# A nanobody against a DUF1307 protein

The surface our nanobody covers is a patch of helices and loops, largely hydrophobic, with charged side chains along its edge. It belongs to a DUF1307 domain-containing protein from Breznakia.

The target sequence: MIKKTDNIKKYTFYLLILIFLVSCDSASGEQICTMNTADKEIKEKVYYKDEEIIKREVITKYLNRNDEDIHGLKKDLEANYEQALKDIPYITVNITIENDVVIVSEIIEYNEKSINIISPSVSFLKREEYINKLQKRGYNCD

The starting nanobody: QVQLVESGGGLVQVGGSLRLSCVVSGSSFIYQTIGWYRQAPGKRREMVADITFASITEYAGSVKGRFTISRDNAKKTSYLQMNNVKPEDTGVYYCRLSSLDDYWGQGTQVTVSS

Structure prediction before any mutation:
Amino acid sequence: MIKKTDNIKKYTFYLLILIFLVSCDSASGEQICTMNTADKEIKEKVYYKDEEIIKREVITKYLNRNDEDIHGLKKDLEANYEQALKDIPYITVNITIENDVVIVSEIIEYNEKSINIISPSVSFLKREEYINKLQKRGYNCD
Amino acid sequence: QVQLVESGGGLVQVGGSLRLSCVVSGSSFIYQTIGWYRQAPGKRREMVADITFASITEYAGSVKGRFTISRDNAKKTSYLQMNNVKPEDTGVYYCRLSSLDDYWGQGTQVTVSS
């Protein structure tokens, strides 16, 4: 009869371990990288889960354009992205003009359906390796 | 893994034309930006042209109006059409897969003679 209390504590201990394992089943986060050139500002927010990239949000601002060029630029970008994304549902693009600046917002999703289309290596990217490559290209990452 | 192979280089007379090709293997290609760069002896490698997956192009000022970059996604190939070539266009031309990773070809020599 004494071992019944020990079994209850044993199962409680295993339940606590199981709860901890379930509570720590993924590590997710985001990281921001920015690069500026003479005519562009690029801000990239990289979303990751378990150290693999699952989404990128890329915002490109087209700078130092005269007023005539910005409306033409927006129209050309819209036509090109519409044609290019016809069969690629894993990339979402929004193009706006704010304060005479053309802004392109791209959302790229990485999953088992998209990876063979959009990843250069046809495999999931590791966060640290990707961030290091951005920094090597002149991005500042937080 | 990812490989880029340039071809089509050679000798061309001033004012002539030449078409370079870059075949990409081991990559999905479709989403990638393809660039062409060149390096003259004793000089830094410089950008010549870029083309995005949406066929948005950018050119170095020195080649704008003379060179045209294009891509054929079915063949995983980028083309650089070089028209009205000048002596300063002489160099080794490299293609680059530049959207997420930097992959470079081994280059193809272009020599412009008078």
């Amino acid at each position: 009869m004494i071992k019944k209390t020990d079994n209850i504590k044993k199962y409680t201990f295993y339940l606590l371990i199981l709860i901890f394992l379930v509570s720590c089943d993924s590590a997710s986060g985001e990281q921001i990288c920015t690069m500026n050139t003479a005519d562009k500002e690029i801000k990239e927010k990289v979303y990751y889960k378990d150290e693999e990239i699952i989404k990128r949000e890329v915002i490109t601002k087209y700078l130092n354009r005269n007023d005539e060029d910005i409306h033409g630029l927006k129209k050309d970008l819209e036509a090109n992205y519409e044609q290019a994304l016809k069969d690629i549902p894993y990339i979402t693009v929004n193009i706006t003009i704010e304060n005479d600046v053309v802004i392109v917002s791209e959302i790229i999703e990485y999953n088992e359906k998209s990876i063979n289309i959009i990843s250069p290596s046809v495999s999931f990217l590791k966060r640290e390796e990707y961030i290091n490559k951005l920094q090597k290209r002149g991005y500042n990452c937080d | 893994q990812v490989q880029l192979v340039e071809s089509g280089g050679g000798l061309v007379q001033v004012g002539g034309s030449l078409r370079l090709s870059c075949v990409v293997s081991g990559s999905s290609f479709i989403y990638q930006t393809i660039g062409w760069y060149r390096q003259a002896p004793g000089k830094r490698r410089e950008m010549v042209a870029d083309i995005t997956f949406a066929s948005i192009t950018e050119y170095a000022g020195s080649v704008k109006g003379r060179f045209t970059i294009s891509r054929d996604n079915a063949k995983k190939t980028s083309y650089l059409q070089m028209n009205n070539v000048k002596p300063e266009d002489t160099g080794v031309y490299y293609c680059r897969l530049s959207s997420l990773d930097d992959y470079w070809g081994q280059g193809t020599q272009v020599t412009v003679s008078s």

Numbering runs sequentially along each chain, not by an antibody scheme. Every structure and binding change here is a computed prediction, not a measurement. We compare each mutant with the parent, the best design so far.

## 1. Positions 27 and 28

With S27L/S28L, the modelled interface deteriorates. In the parent, both CDR1 serines hydrogen-bond to the target's backbone, Ser27 at Pro120 and Ser28 at Ile117 and Ser119. Leucine side chains cannot do that, which may be why the mutant has no reliable pose.

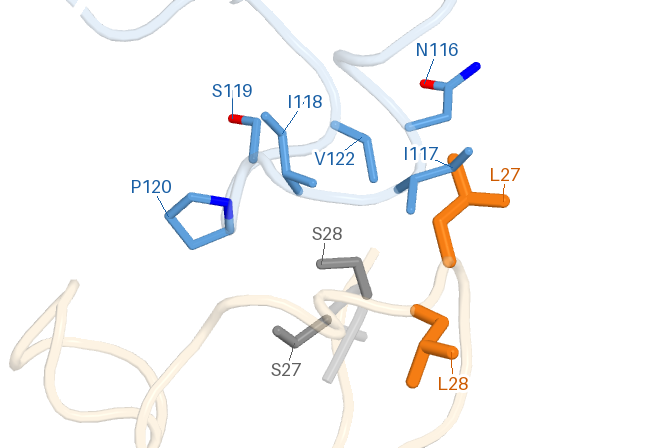
S27L/S28L near target Ile117, Ser119 and Pro120, with old side chains gray, new ones orange and target residues blue. Here and below, any dashes link polar atoms that lie close in one sampled model; only those that persist from model to model count as bonds in the text.

## 2. Positions 27, 31 and 55

S27T/Y31F/S55T is expected to be a much weaker binder. The parent's Tyr31 rests against target Ile91, Ile108 and Ile118. Phenylalanine keeps the ring but drops the hydroxyl, while each threonine adds a methyl group. The changes look mild, and with the pose uncertain, we cannot single one out.

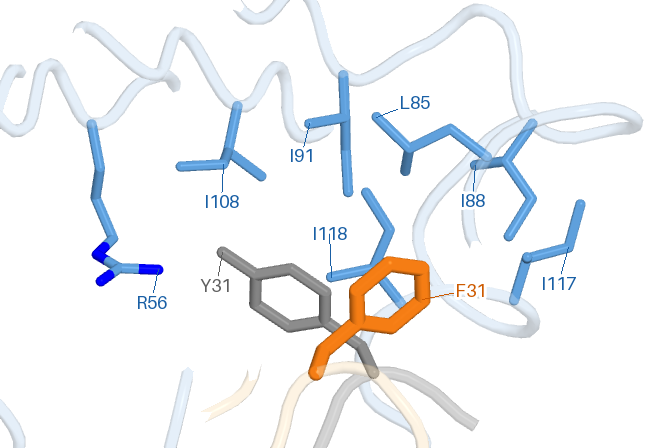
Y31F among target Ile91, Ile108 and Ile118.

## 3. Positions 27, 56 and 96

S27A/I56F/R96T is predicted to weaken binding. Removing the nanobody's Arg96 should ease repulsion from target Arg137. But Ser27 also loses its hydroxyl, and a rigid ring replaces Ile56, which lies against target Leu77 and Tyr81. No dependable pose separates these effects.

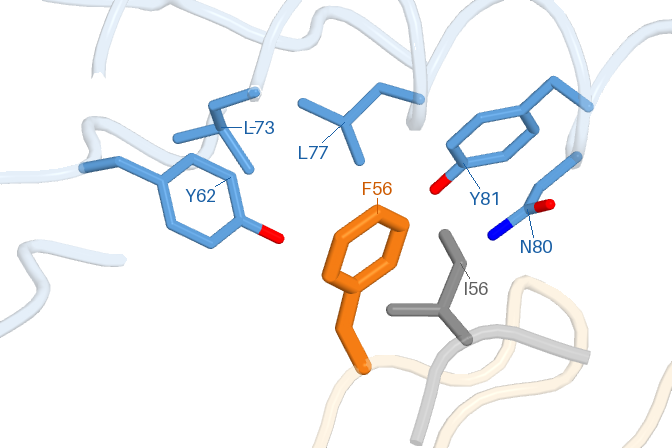
I56F beside target Leu77 and Tyr81.

## 4. Positions 28, 31 and 54

For S28I/Y31L/A54L, the modelled interface deteriorates sharply. CDR1 gives up a hydrogen-bonding serine and an aromatic ring, and CDR2 gains bulk where Ala54 meets target Asn80 and Tyr81. Any of these could spoil the fit, and the mutant's placement is unresolved.

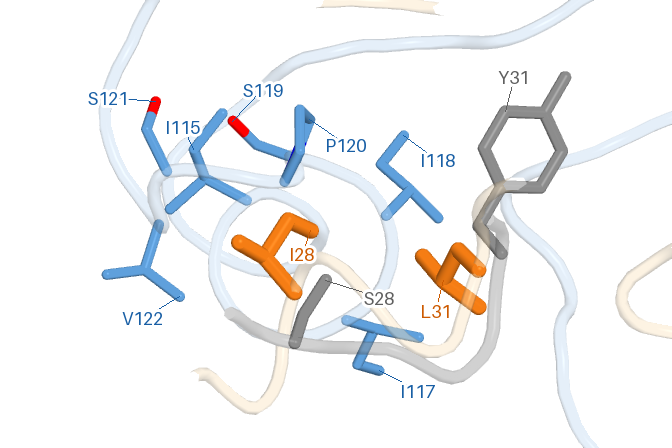
S28I and Y31L, overlaid on the parent's pose, near target Ile117, Ile118 and Ser119.

## 5. Positions 55 and 101

S55H/D101Y is expected to be a weaker binder. The parent's Ser55 only grazes target Asn80, whereas its Asp101 forms a salt bridge with target Lys133. Losing that charge is a plausible cause, though we have no trustworthy pose to check.

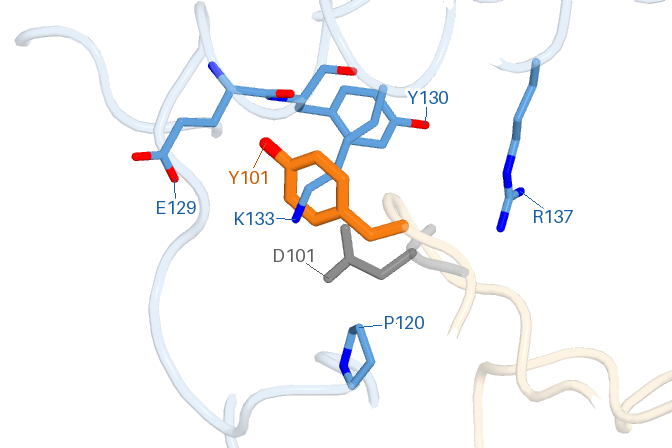
D101Y, overlaid on the parent's pose, near target Tyr130 and Lys133.

## 6. Positions 97 and 98

L97Y/S98Y is predicted to weaken binding. In CDR3, Leu97 has no steady contact and Ser98 just brushes target Arg137, so the old contacts explain little. Two large rings might disturb the loop itself, but the mutant's pose is uncertain.

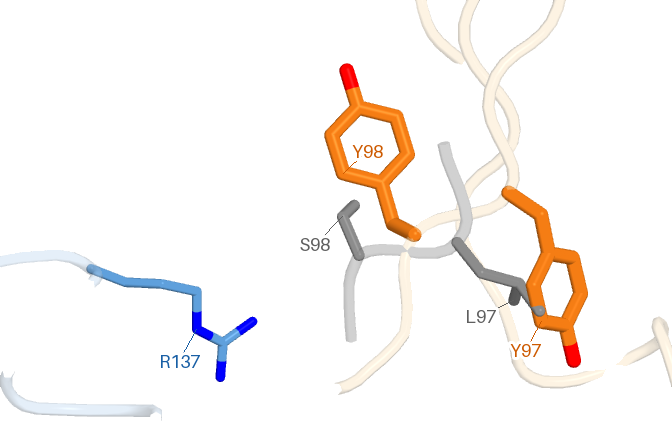
L97Y/S98Y near target Arg137.

## 7. Positions 26, 55 and 102

With G26L/S55N/D102R, we expect a far weaker binder. The parent's Gly26 and Ser55 hardly touch the target, but Asp102 pairs with target Arg137. Reversing that charge could turn attraction into repulsion, although no firm pose confirms it.

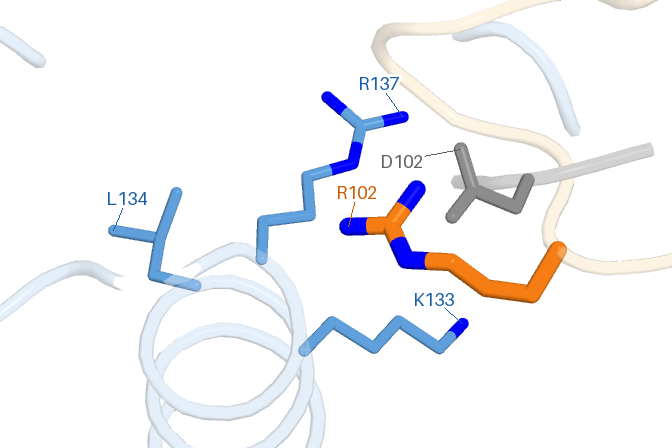
D102R, overlaid on the parent's pose, near target Lys133 and Arg137.

## 8. Positions 31 and 56

The modelled interface deteriorates with Y31F/I56Y, and no reliable pose emerges. Again the nanobody loses Tyr31's hydroxyl and puts a ring where Ile56 meets target Leu77 and Tyr81. Either position may need more than general hydrophobicity.

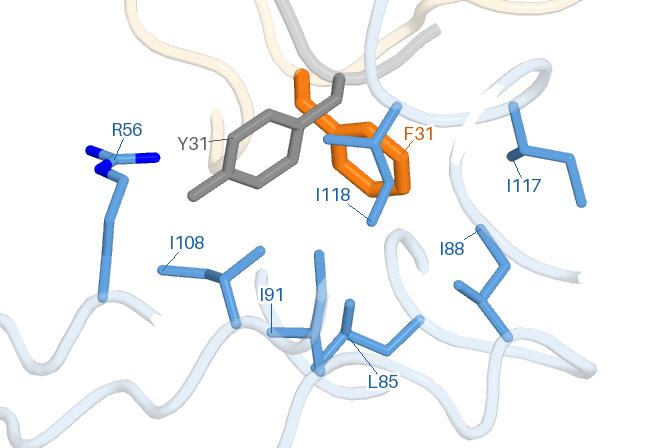
Y31F near target Arg56, Ile91 and Ile118.

## 9. Positions 99 and 100

S99R/L100F is predicted to weaken binding greatly. The parent's Ser99 hydrogen-bonds through its backbone to target Arg137, and Leu100 nestles against target Leu125 and Tyr130. Added positive charge and bulk may both be unwelcome here, but the mutant cannot be placed with confidence.

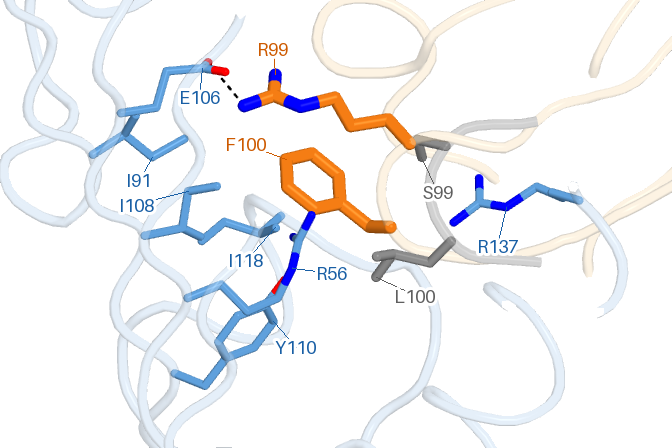
S99R/L100F with target Arg56, Ile108, Ile118 and Arg137.

## 10. Positions 28, 53 and 100

S28I/F53V/L100R is expected to be a much weaker binder. Valine shrinks the nanobody's Phe53, which covers target Tyr81, Ala84 and Leu85. Arginine brings charge to Leu100's hydrophobic site, and Ser28 loses its hydroxyl. All three are suspects, with no settled pose to judge by.

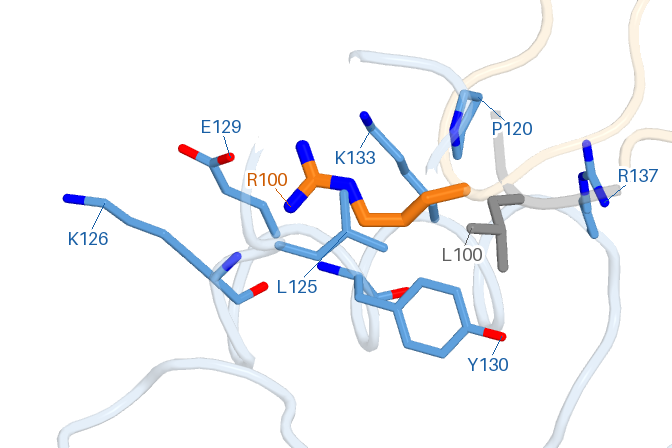
L100R, overlaid on the parent's pose, near target Leu125, Tyr130 and Lys133.

## 11. Positions 28 and 56

With S28V/I56L, the modelled interface deteriorates and the pose is again doubtful. Leucine merely reshapes the nanobody's Ile56, while valine cannot hydrogen-bond as Ser28 does. Every hydrophobic replacement of Ser28 has accompanied a loss, suggesting a need for polarity, though none is tested alone. The starting design is still the parent.

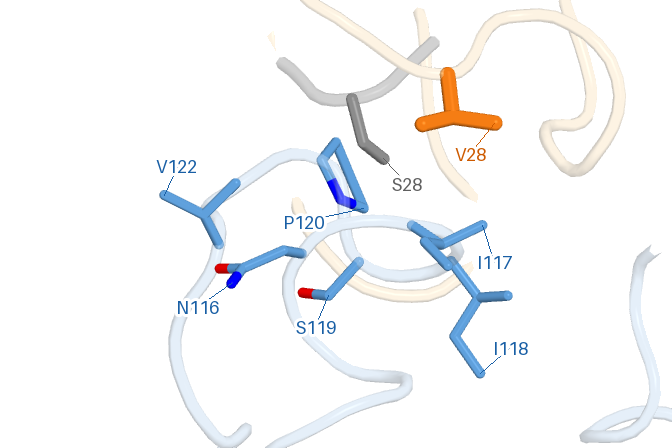
S28V beside target Ile117 and Ser119.

## 12. Positions 53 and 58

F53W/E58D is predicted to strengthen binding, and becomes the parent. In CDR2, Trp53 keeps phenylalanine's contacts with target Tyr81, Ala84 and Leu85 and also reaches Ile88, Ile91, Val93 and Glu106. Meanwhile, the nanobody's Glu58 had a salt bridge to target Lys40, and Asp58 instead sits near the like-charged Asp39. The larger ring is thus the likelier source of the gain, though the substitutions arrive together.

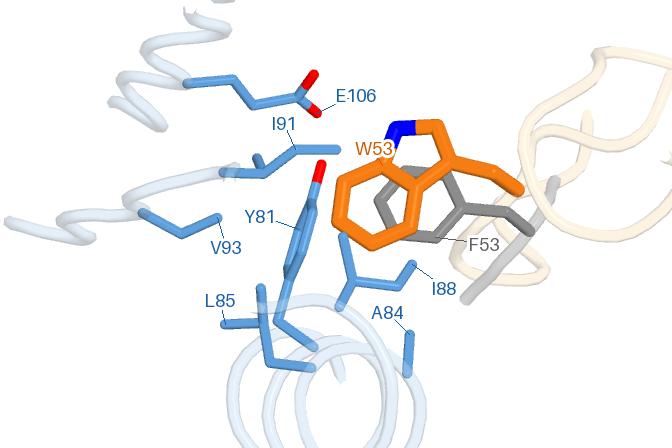
F53W among target Tyr81, Leu85, Ile88, Ile91 and Glu106.

## 13. Positions 28, 30 and 98

With S28N/I30A/S98I, the modelled interface improves, and we carry all three forward. The nanobody's Asn28 keeps the hydrogen bond to target Ile117's backbone and also packs against that residue, consistent with a polar preference here. Ala30 lightly touches target Ile88, where Ile30 had no steady contact. Ile98 gives up a hydrogen bond that Ser98 makes to target Arg137 in the parent, while Trp53 gains one to target Glu106. We cannot apportion the credit.

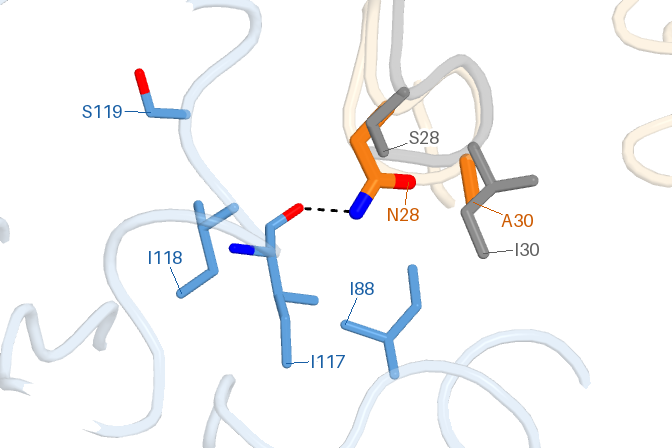
S28N and I30A near target Ile88, Ile117 and Ser119.

## 14. Positions 26 and 58

G26A/D58I is expected to be a weaker binder, so the parent stays. In this parent, Asp58 does form a salt bridge with target Lys40, and isoleucine makes no steady contact in its place. Ala26 loses glycine's faint touch on target Pro120. The nanobody's Ser27, Ile56 and Leu100 also lose packing, so the cost may extend beyond the missing charge.

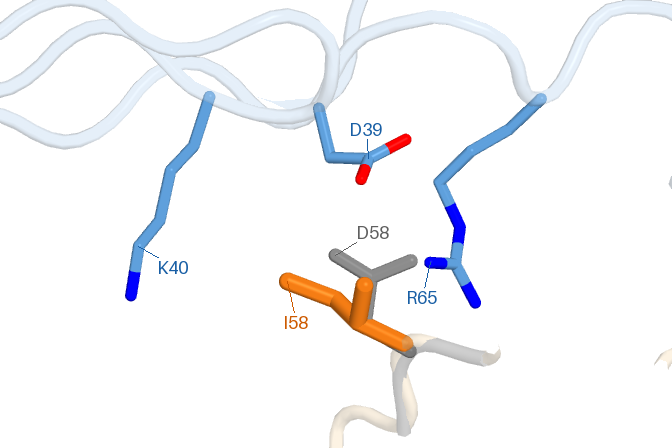
D58I near target Asp39, Lys40 and Arg65, with the parent overlaid on the mutant's pose.

## 15. Positions 27 and 30

S27G/A30V is predicted to weaken binding, and is set aside. The parent's Ser27 packs against target Pro120, which glycine only skims, and Val30 engages target Ile88 no better than alanine. The nanobody's Asn28 does gain a hydrogen bond to the backbone of target Asn116. Perhaps glycine leaves CDR1 too flexible.

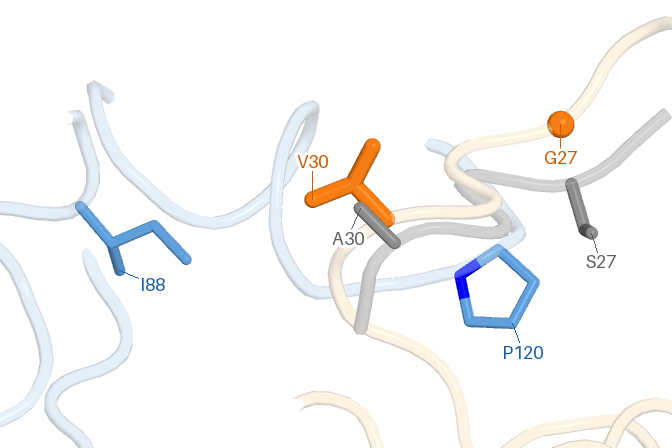
S27G/A30V beside target Ile88 and Pro120.

## 16. Positions 27 and 55

S27P/S55R is expected to be a stronger binder, and takes over as parent. Where the nanobody's Ser55 grazed target Asn80, Arg55 lies along Gln83 and forms a salt bridge with Asp87. Pro27 has no steady contact, so arginine's reach and charge are the more plausible explanation.

The rest of the interface shifts too. Framework Asn73 now hydrogen-bonds to target Asp87, and CDR1's Ala30 and Tyr31 gain packing on target Ile88 and Ser119, respectively. The nanobody's Gln32 leaves target Pro120, and Trp53 loses its Val93 contact and its hydrogen bond to Glu106.

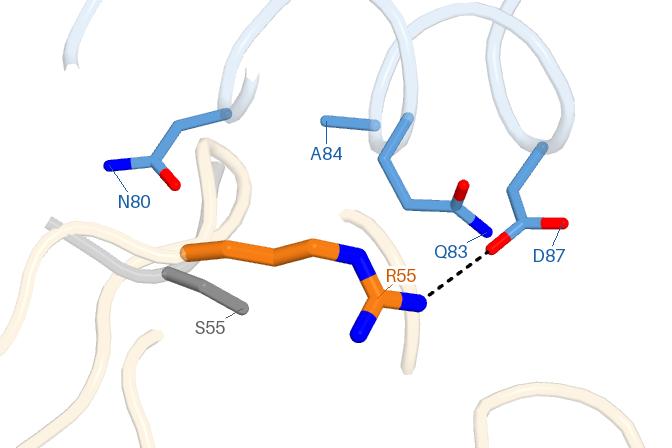
S55R beside target Gln83, Ala84 and Asp87.

## 17. Positions 26 and 27

With G26E/P27S, the modelled interface improves, and both substitutions are kept. Neither old residue has a steady contact. Now the nanobody's Glu26 packs against target Val122, perhaps through its methylene groups, and the restored Ser27 brushes target Asn116. Elsewhere, Arg55 gains packing on target Ala84, Leu100 meets target Ser121, and Ser99 hydrogen-bonds to the backbone of target Val122. A closer fit to this target loop may explain the gain.

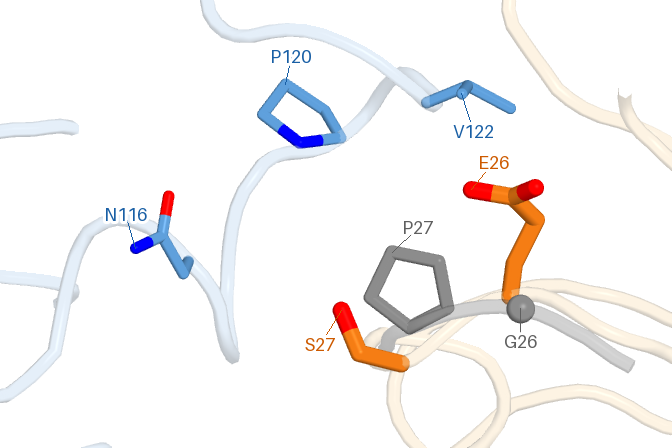
G26E/P27S near target Asn116, Pro120 and Val122.

## What this target wants

Mutant 17 is the best design overall. It carries G26E/S28N/I30A/F53W/S55R/E58D/S98I, has a confidently modelled interface, and is predicted to bind far more strongly than the start.

The final sequence: QVQLVESGGGLVQVGGSLRLSCVVSESNFAYQTIGWYRQAPGKRREMVADITWARITDYAGSVKGRFTISRDNAKKTSYLQMNNVKPEDTGVYYCRLISLDDYWGQGTQVTVSS

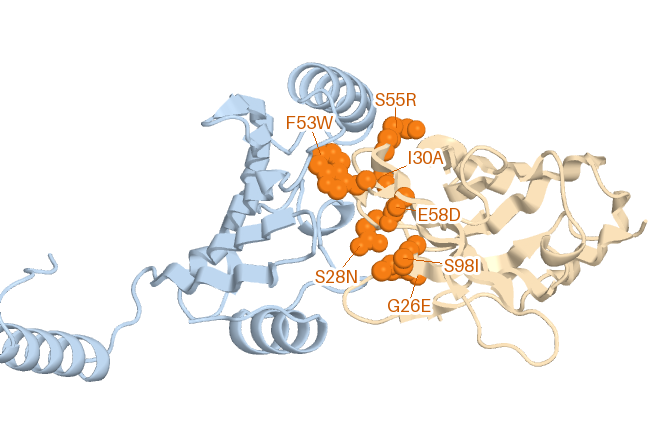
The final complex, target pale blue and nanobody pale orange, with side chains that differ from the start as orange spheres.

The predictions favor aromatic side chains at the hydrophobic center. The nanobody's Trp53 covers target Tyr81, Ala84, Leu85 and Ile91. Its Tyr31 lies against target Ile88, Ile91 and Ile118, and in the final model hydrogen-bonds to Arg56. On the flanks, they favor keeping Ile56 against target Leu77 and Leu100 against target Tyr130.

Along the target loop from Ile117 to Val122, the models favor polar partners for the backbone, as the nanobody's Asn28, Gln32 and Ser99 provide, with Glu26 resting on Val122. At the edge, they favor complementary charges: Arg55 for target Asp87, Asp101 for target Lys133, and Asp102 for target Arg137.

They disfavor hydrophobic residues at nanobody position 28, replacing Tyr31, Ile56 or Leu100, removing the acids at 58, 101 or 102, and adding arginine to CDR3. Since every mutant combines substitutions, each of these preferences remains an inference.